# Reading the interface between a minibinder and a blue copper domain protein

The target is a blue (type 1) copper domain-containing protein from an Actinomycetes bacterium.

Target sequence: MTRVKGRAVVMLALSTCLTFGTSGVADAVTVGVRGIFNGTRFVWSPQTRSIVPGTTIRWRAIDGSHNVKSRGSNWSYFRNLPSGTSVARTFNRRGTFRYYCTIHGRVSNGVCSGMCGRIVVS

The binding site is made of β-strands and neighbouring loops, and the binder is a 67-residue miniprotein that lays two helices against it.

Starting binder sequence: MEETIRELQAVEAQVDEVIDEKKRAGLPPSSPEAQAYLRLIAEIDAKLEALAQRLIREAQQQQQQQQ

The two are predicted to dock like this:
């Protein structure tokens, strides 16, 4: 019965503008990456997510509690991700942005094992 | 490009609906039903990846045409 709050009314109001169908180029979109239990271990699903610049990634804790911790020198990010919650970040710069969950993933000698993932912005 | 964005948004909404359905079901994480939902989510994510690759190509082509 109760719908997701929020945006339907605003979008309808925008649709009444006399747009001649010109806009709508690579506007920001949101796509997900999920922490799941795959029957054997916790993983990011998908492990690699490809996006255009301006895209927002939403990490969601579907199974278990996690965090998102950046790897590499090209970015800095850390957020806790309790079960059933999400966090988001918009990626404006091209590159590969690696991360892992420090609870279920491990970085040793520069190698990530376990719950590791990456965002490829092209 | 606008059509690819619309498709991507629609497929993202589809995966969110499947996730919400799984949450409502309250299944044990290792159950066969929970695993079936996760396989469906992975299949939808593969479609999202294909759409993302199309969008990347379209954006690069648009930039090249501006030159």

On the target's strands, the site includes the arginines R34, R49 and R60, along with V31, I36, S50 and I51. Its loops supply V29, P46, V52, I62, D63, R94 and S122, among others.

All structures and outcomes here are computed predictions, and none has been checked by experiment. Each design is built from and compared with the template, meaning the best binder so far. Substitutions are always in the binder.

## Design 1: L55F

What happens when L55, in the second helix, becomes an aromatic phenylalanine?

Result: Predicted affinity falls, and the starting binder remains the template. Leucine and phenylalanine both rest against the target's V52, so the larger ring finds no new partner. It may fit less comfortably in this background, but the contacts alone do not explain the loss.

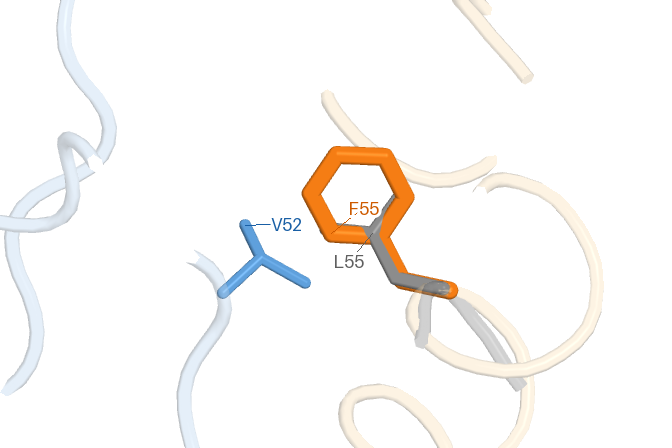
L55F beside the target's V52, with the old side chain in gray, the new one in orange and target residues in blue. Throughout, dashed lines are the polar contacts of just the one model drawn; the text follows the consensus of the predictions, so the two can differ.

## Design 2: I5L

How does the binder respond when I5, early in the first helix, is exchanged for its isomer leucine?

Result: Predicted affinity increases, and I5L enters the template. Both side chains make a nonpolar contact with the target's V29. Since the partner is unchanged, the benefit may come from a better fit or from leucine's greater preference for helices, as isoleucine branches close to the backbone.

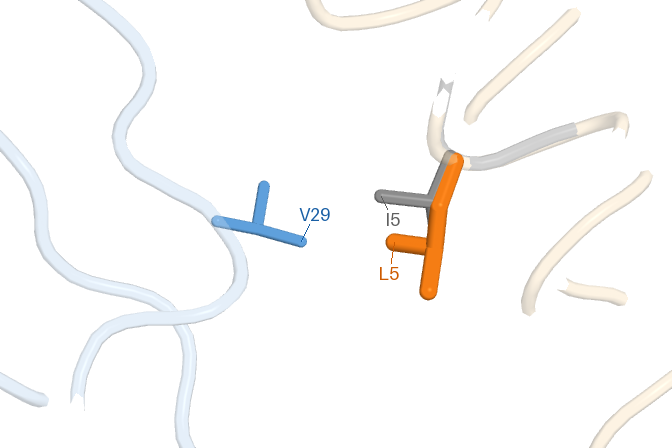
I5L near the target's V29, with the old binder laid onto the new pose.

## Design 3: L27Y

What is the effect of putting tyrosine in place of L27, in the loop between the helices?

Result: The substitution is predicted to be tolerated, with little change, and the template keeps L27. Neither residue stays in contact with the target, which probably explains the indifference. Elsewhere, the binder's D45 loses a hydrogen bond to the target's S45 at no evident cost.

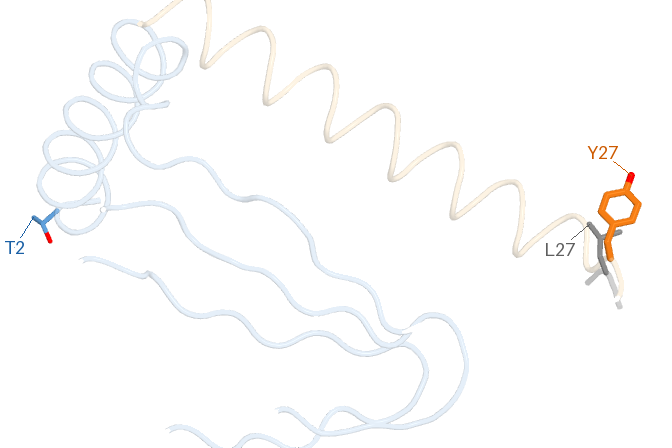
L27Y, shown with the target's T2.

## Design 4: D45M and A52V

What follows when the second helix receives methionine at position 45 and valine at position 52?

Result: The predicted loss is large, and neither substitution is kept. The binder's D45 forms a salt bridge with the target's R34, hydrogen-bonds to S45 and lies against P46, whereas methionine only leans on R34. The binder's A52 sits against the target's S50, while valine merely grazes V31, R49 and S50.

The binder settles into a different position, gaining some contacts but losing others, including those of its I19 with the target's R34 and its P29 with the target's F37. Removing a charge near arginine and enlarging a small residue could each do harm, and this design cannot separate the two.

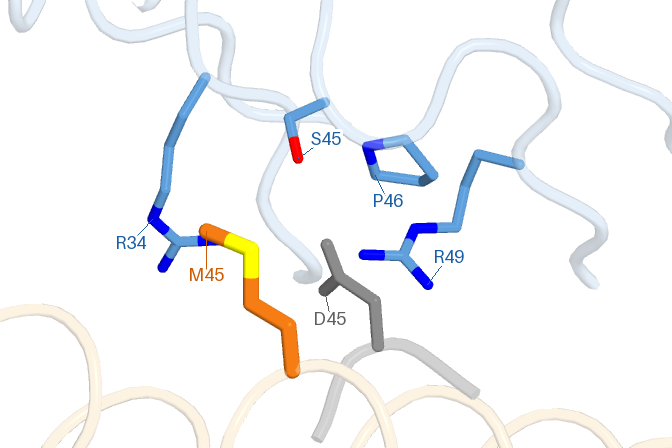
D45M with the target's R34, S45, P46 and R49.

## Design 5: I19M and E49I

How does the design fare with methionine at position 19 in the first helix and isoleucine at position 49 in the second?

Result: It is predicted to bind much more weakly, so the template is unchanged. M19 keeps isoleucine's contacts with the target's R34 and I62 and also reaches I36. The binder's E49, however, hydrogen-bonds to the target's S50, backbone included, and isoleucine has no lasting contact in its place.

The binder moves, and its A52 and Q53 also let go of the target's S50. Disruption around this serine is a plausible cause, although I19M may contribute.

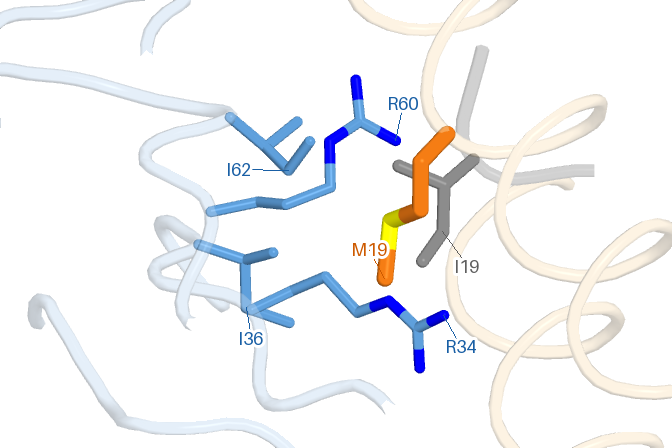
I19M among the target's R34, I36, R60 and I62.

## Design 6: A52N

What does a polar asparagine do in place of A52 in the second helix?

Result: Predicted affinity drops sharply, and A52 stays. Asparagine trades alanine's close contact with the target's S50 for a hydrogen bond to that residue's backbone, but the binder is displaced. Among other changes, its E12 loses a salt bridge to the target's R49, and its K23 comes near the like-charged R60 of the target.

Both valine and asparagine at this position appear in designs that shift and do poorly, which suggests there is little room here. A new hydrogen bond need not repay a disturbed fit.

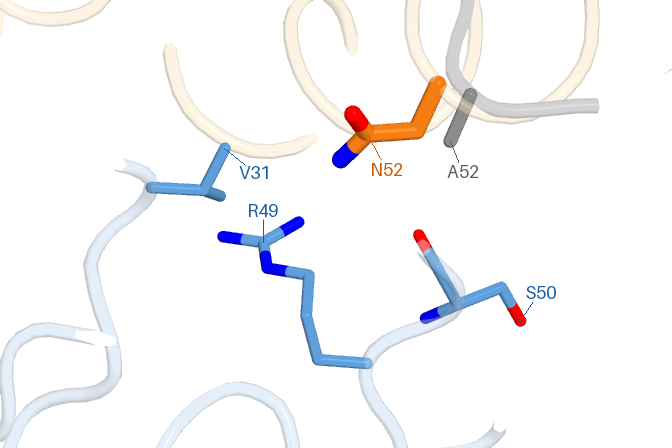
A52N with the target's V31, R49 and S50.

## Design 7: I19V and Q63E

What comes of shortening I19 to valine while turning Q63, near the end of the second helix, into glutamate?

Result: The pair brings a predicted gain, and both substitutions join I5L in the template. V19 still rests against the target's R34 and I62. The binder's Q63 only brushes the target's R94, whereas the negatively charged E63 forms a salt bridge with it.

Elsewhere, the binder's K22 pairs with the target's D63, and the binder's D45 loses its hydrogen bond to the target's S45. The bridge to R94 is an appealing explanation, but neither substitution is tried alone, so the credit belongs to the pair.

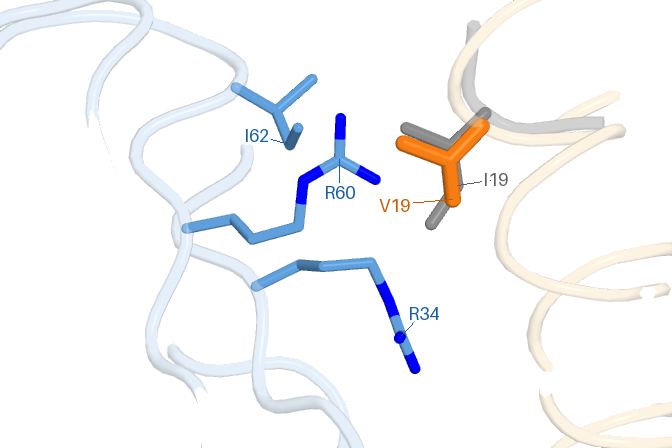
I19V with the target's R34, R60 and I62.

## Design 8: E49M

What happens when E49 alone is replaced, this time by methionine?

Result: The substitution is predicted to be severely damaging, and the template retains E49. The hydrogen bonding between glutamate and the target's S50 disappears, leaving methionine with only a glancing contact to the target's T48.

This design isolates position 49, which Design 5 does not. Both nonpolar replacements lose the bonding to S50 and both designs fare badly, so that polar interaction probably anchors the second helix.

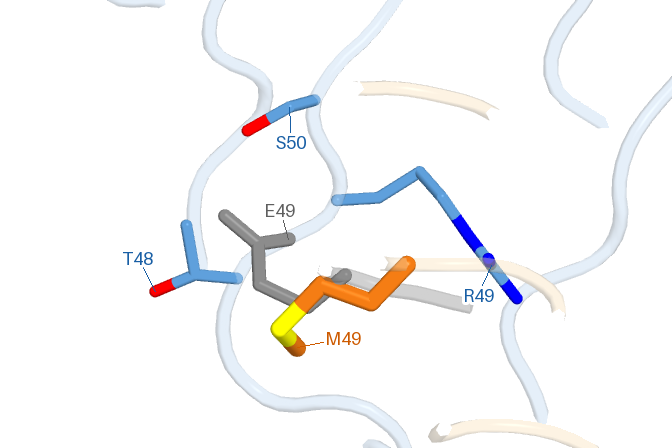
E49M beside the target's T48, R49 and S50.

## Design 9: E12M

How does the same exchange, glutamate to methionine, play out at position 12 in the first helix?

Result: Predicted affinity is about level, and the template keeps E12. Glutamate touches the target's V31, hydrogen-bonds to the backbone of G32 and forms salt bridges with R34 and R49. Methionine preserves only the V31 contact.

Those polar interactions may contribute little on balance, perhaps because charged groups must give up water to make them. A well-connected residue is not necessarily an essential one.

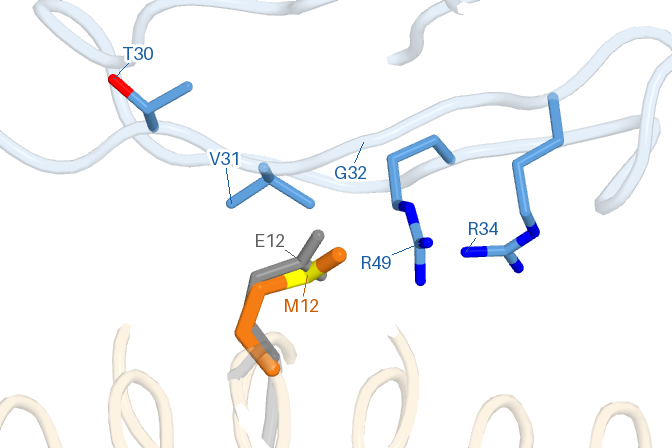
E12M with the target's T30, V31, G32, R34 and R49.

## Design 10: K22R

What changes when K22, late in the first helix, becomes arginine?

Result: The design is predicted to bind more tightly, and K22R is carried into the template. Arginine keeps lysine's salt bridge with the target's D63, and the binder's neighbouring K23 now pairs with D63 too. Arginine's broad guanidinium group suits a carboxylate partner and may hold this end of the helix where both basic residues can reach it.

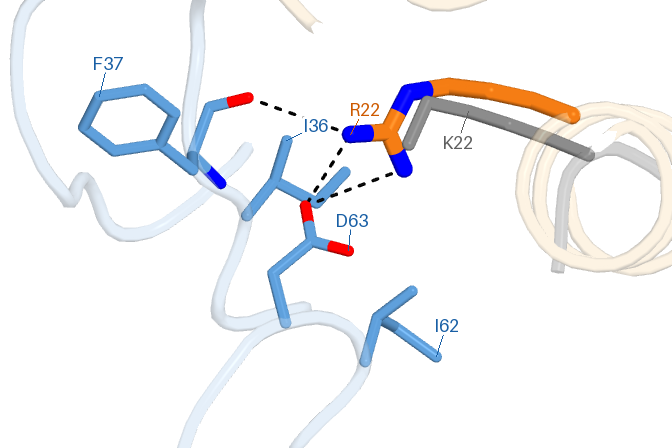
K22R with the target's I36, F37, I62 and D63.

## Design 11: V15E

What is the effect of an acidic glutamate in place of V15 in the first helix?

Result: There is no clear predicted gain or loss, and V15 stays. Valine makes only faint contact with the target's R34, while glutamate lies against it and forms salt bridges with R34 and R49. The binder already brings acidic residues to this arginine patch, so another may add too little to outweigh the cost of shedding water.

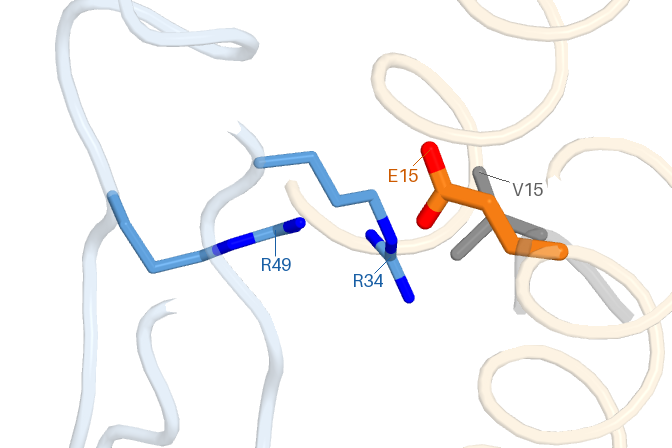
V15E near the target's R34 and R49.

## Design 12: V15S and D16N

How does the binder respond when neighbouring V15 and D16 become neutral, polar serine and asparagine?

Result: Predicted affinity holds roughly steady, and neither substitution is adopted. S15 hydrogen-bonds to the target's R34. D16's salt bridges with the target's R34 and R60 give way to a hydrogen bond from N16 to R60. Meanwhile, the target's R49 switches partners from the binder's D45 to its E12.

The arginine patch seems able to accept several arrangements of polar groups, although opposing effects of the two substitutions could also cancel.

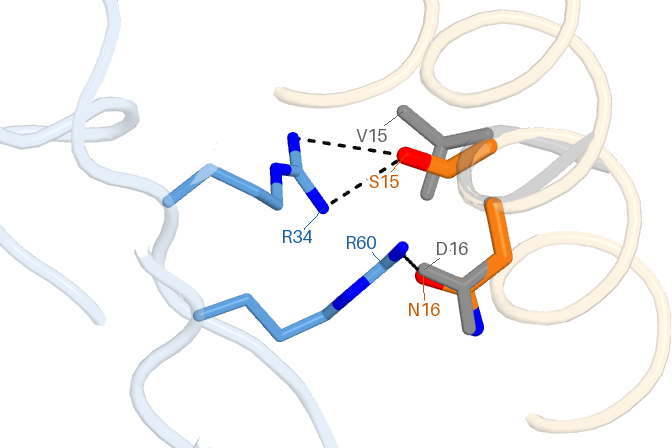
D16N and V15S with the target's R34 and R60, the old binder laid onto the new pose.

## Design 13: E12L and R22K

What follows when E12 becomes leucine and R22 returns to lysine?

Result: Predicted affinity decreases, so the template keeps E12 and R22. Leucine retains the contact with the target's V31 but loses the polar links to G32 and R34. Lysine still pairs with the target's D63. Elsewhere, the binder's L5 leaves the target's V29, its D16 loses the bridges to R34 and R60, and its K23 approaches the positive R60.

Undoing the favorable K22R probably accounts for some of the loss. Methionine is tolerated at position 12, so removing that charge is an unlikely explanation by itself, though leucine's branched shape may matter.

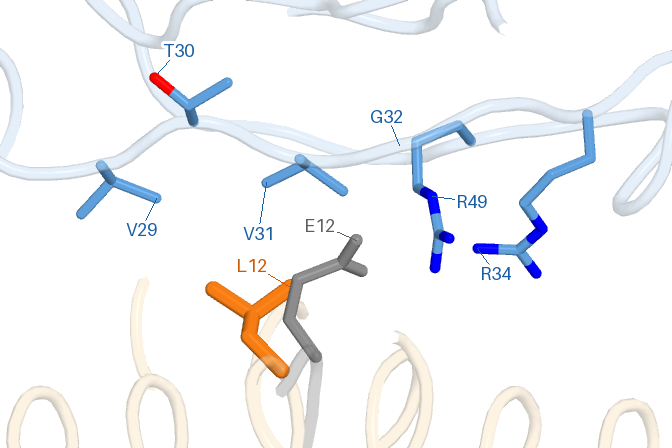
E12L with the target's V29, T30, V31, G32, R34 and R49.

## Design 14: E12D and L55F

How does a shorter acid at position 12 combine with phenylalanine at position 55?

Result: The pair is predicted to be tolerated without a clear gain, and the template stands. D12 maintains glutamate's contacts with the target's V31, G32 and R34, and adds a backbone hydrogen bond with R34. F55 meets the target's V52, as leucine does. The binder's D16 settles against the target's R60, while its A52 loses contact with the target's S50.

L55F alone gives a predicted loss in Design 1. E12D may offset it here, but the template has also changed since then, so compensation is only one possibility.

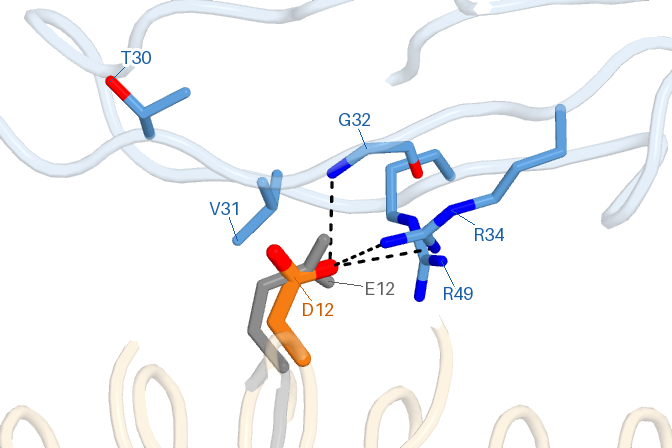
E12D with the target's T30, V31, G32, R34 and R49.

## Design 15: I56T

What does a smaller, polar threonine do in place of I56 in the second helix?

Result: Predicted affinity is essentially unchanged, and I56 remains. Isoleucine rests against the target's I51, V52 and S122. Threonine touches only S122 but also hydrogen-bonds to its backbone, which may make up for the lost nonpolar contact.

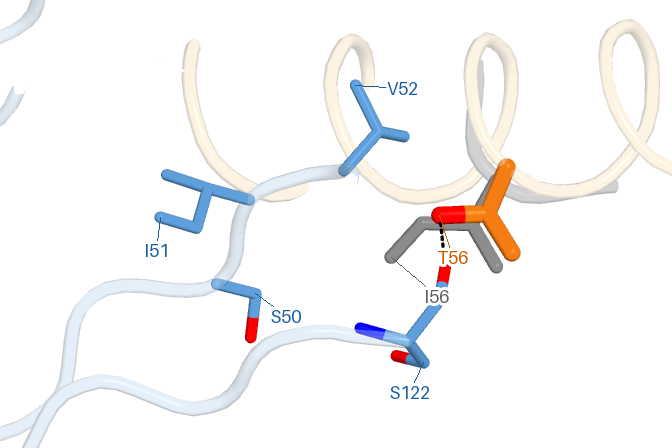
I56T with the target's S50, I51, V52 and S122.

## Design 16: Q9M

What happens when Q9, in the first helix, becomes methionine?

Result: The predicted effect is neutral, and the template keeps Q9. Glutamine lies against the target's V29, while methionine has no persistent partner on the target. That glutamine contact appears to contribute little.

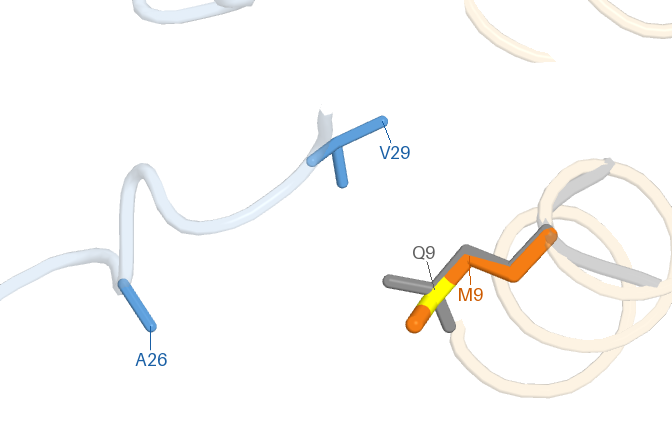
Q9M with the target's A26 and V29.

## The final binder

The best binder overall is Design 10, which carries I5L, I19V, K22R and Q63E. It is predicted to bind much more tightly than the starting binder, and its interface is modelled with confidence.

Final binder sequence: MEETLRELQAVEAQVDEVVDERKRAGLPPSSPEAQAYLRLIAEIDAKLEALAQRLIREAQQQEQQQQ

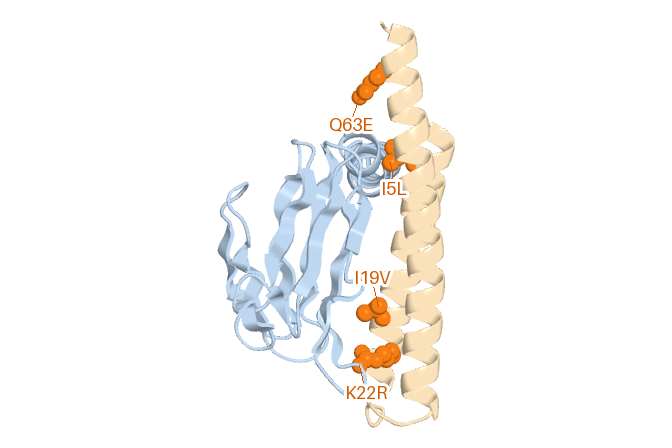
The whole final complex, with the target in pale blue, the binder in pale orange and the side chains that differ from the start as orange spheres.

## What this target wants from a binder

The predictions most strongly favor preserving the fit around the target's S50. That calls for a hydrogen-bonding glutamate at binder position 49 and a small alanine at 52, with the binder's Q53 also bonding to the serine. Nonpolar replacements at 49 and larger side chains at 52 are best avoided. Keeping the binder's D45 near the target's arginines is prudent, though its removal is tried only alongside A52V.

Toward the ends of the site, the predictions favor complementary charges. Arginine at binder position 22, supported by K23, suits the target's D63. Glutamate at binder position 63 pairs with the target's R94 and is favored together with valine at 19, which rests against the target's R34 and I62. For nonpolar contacts, leucine is preferred to isoleucine at binder position 5, against the target's V29, and is a safer choice than phenylalanine at 55, against the target's V52.

The binder's E12, D16 and D20 face the target's R34 and R60, but positions 12, 15 and 16 accept some changes, and an extra acid at 15 brings no predicted benefit. Binder positions 9, 27 and 56 also tolerate the substitutions tried. Overall, the predictions favor modest changes that keep the binder seated against the target's S50 over changes that simply add bulk or contacts.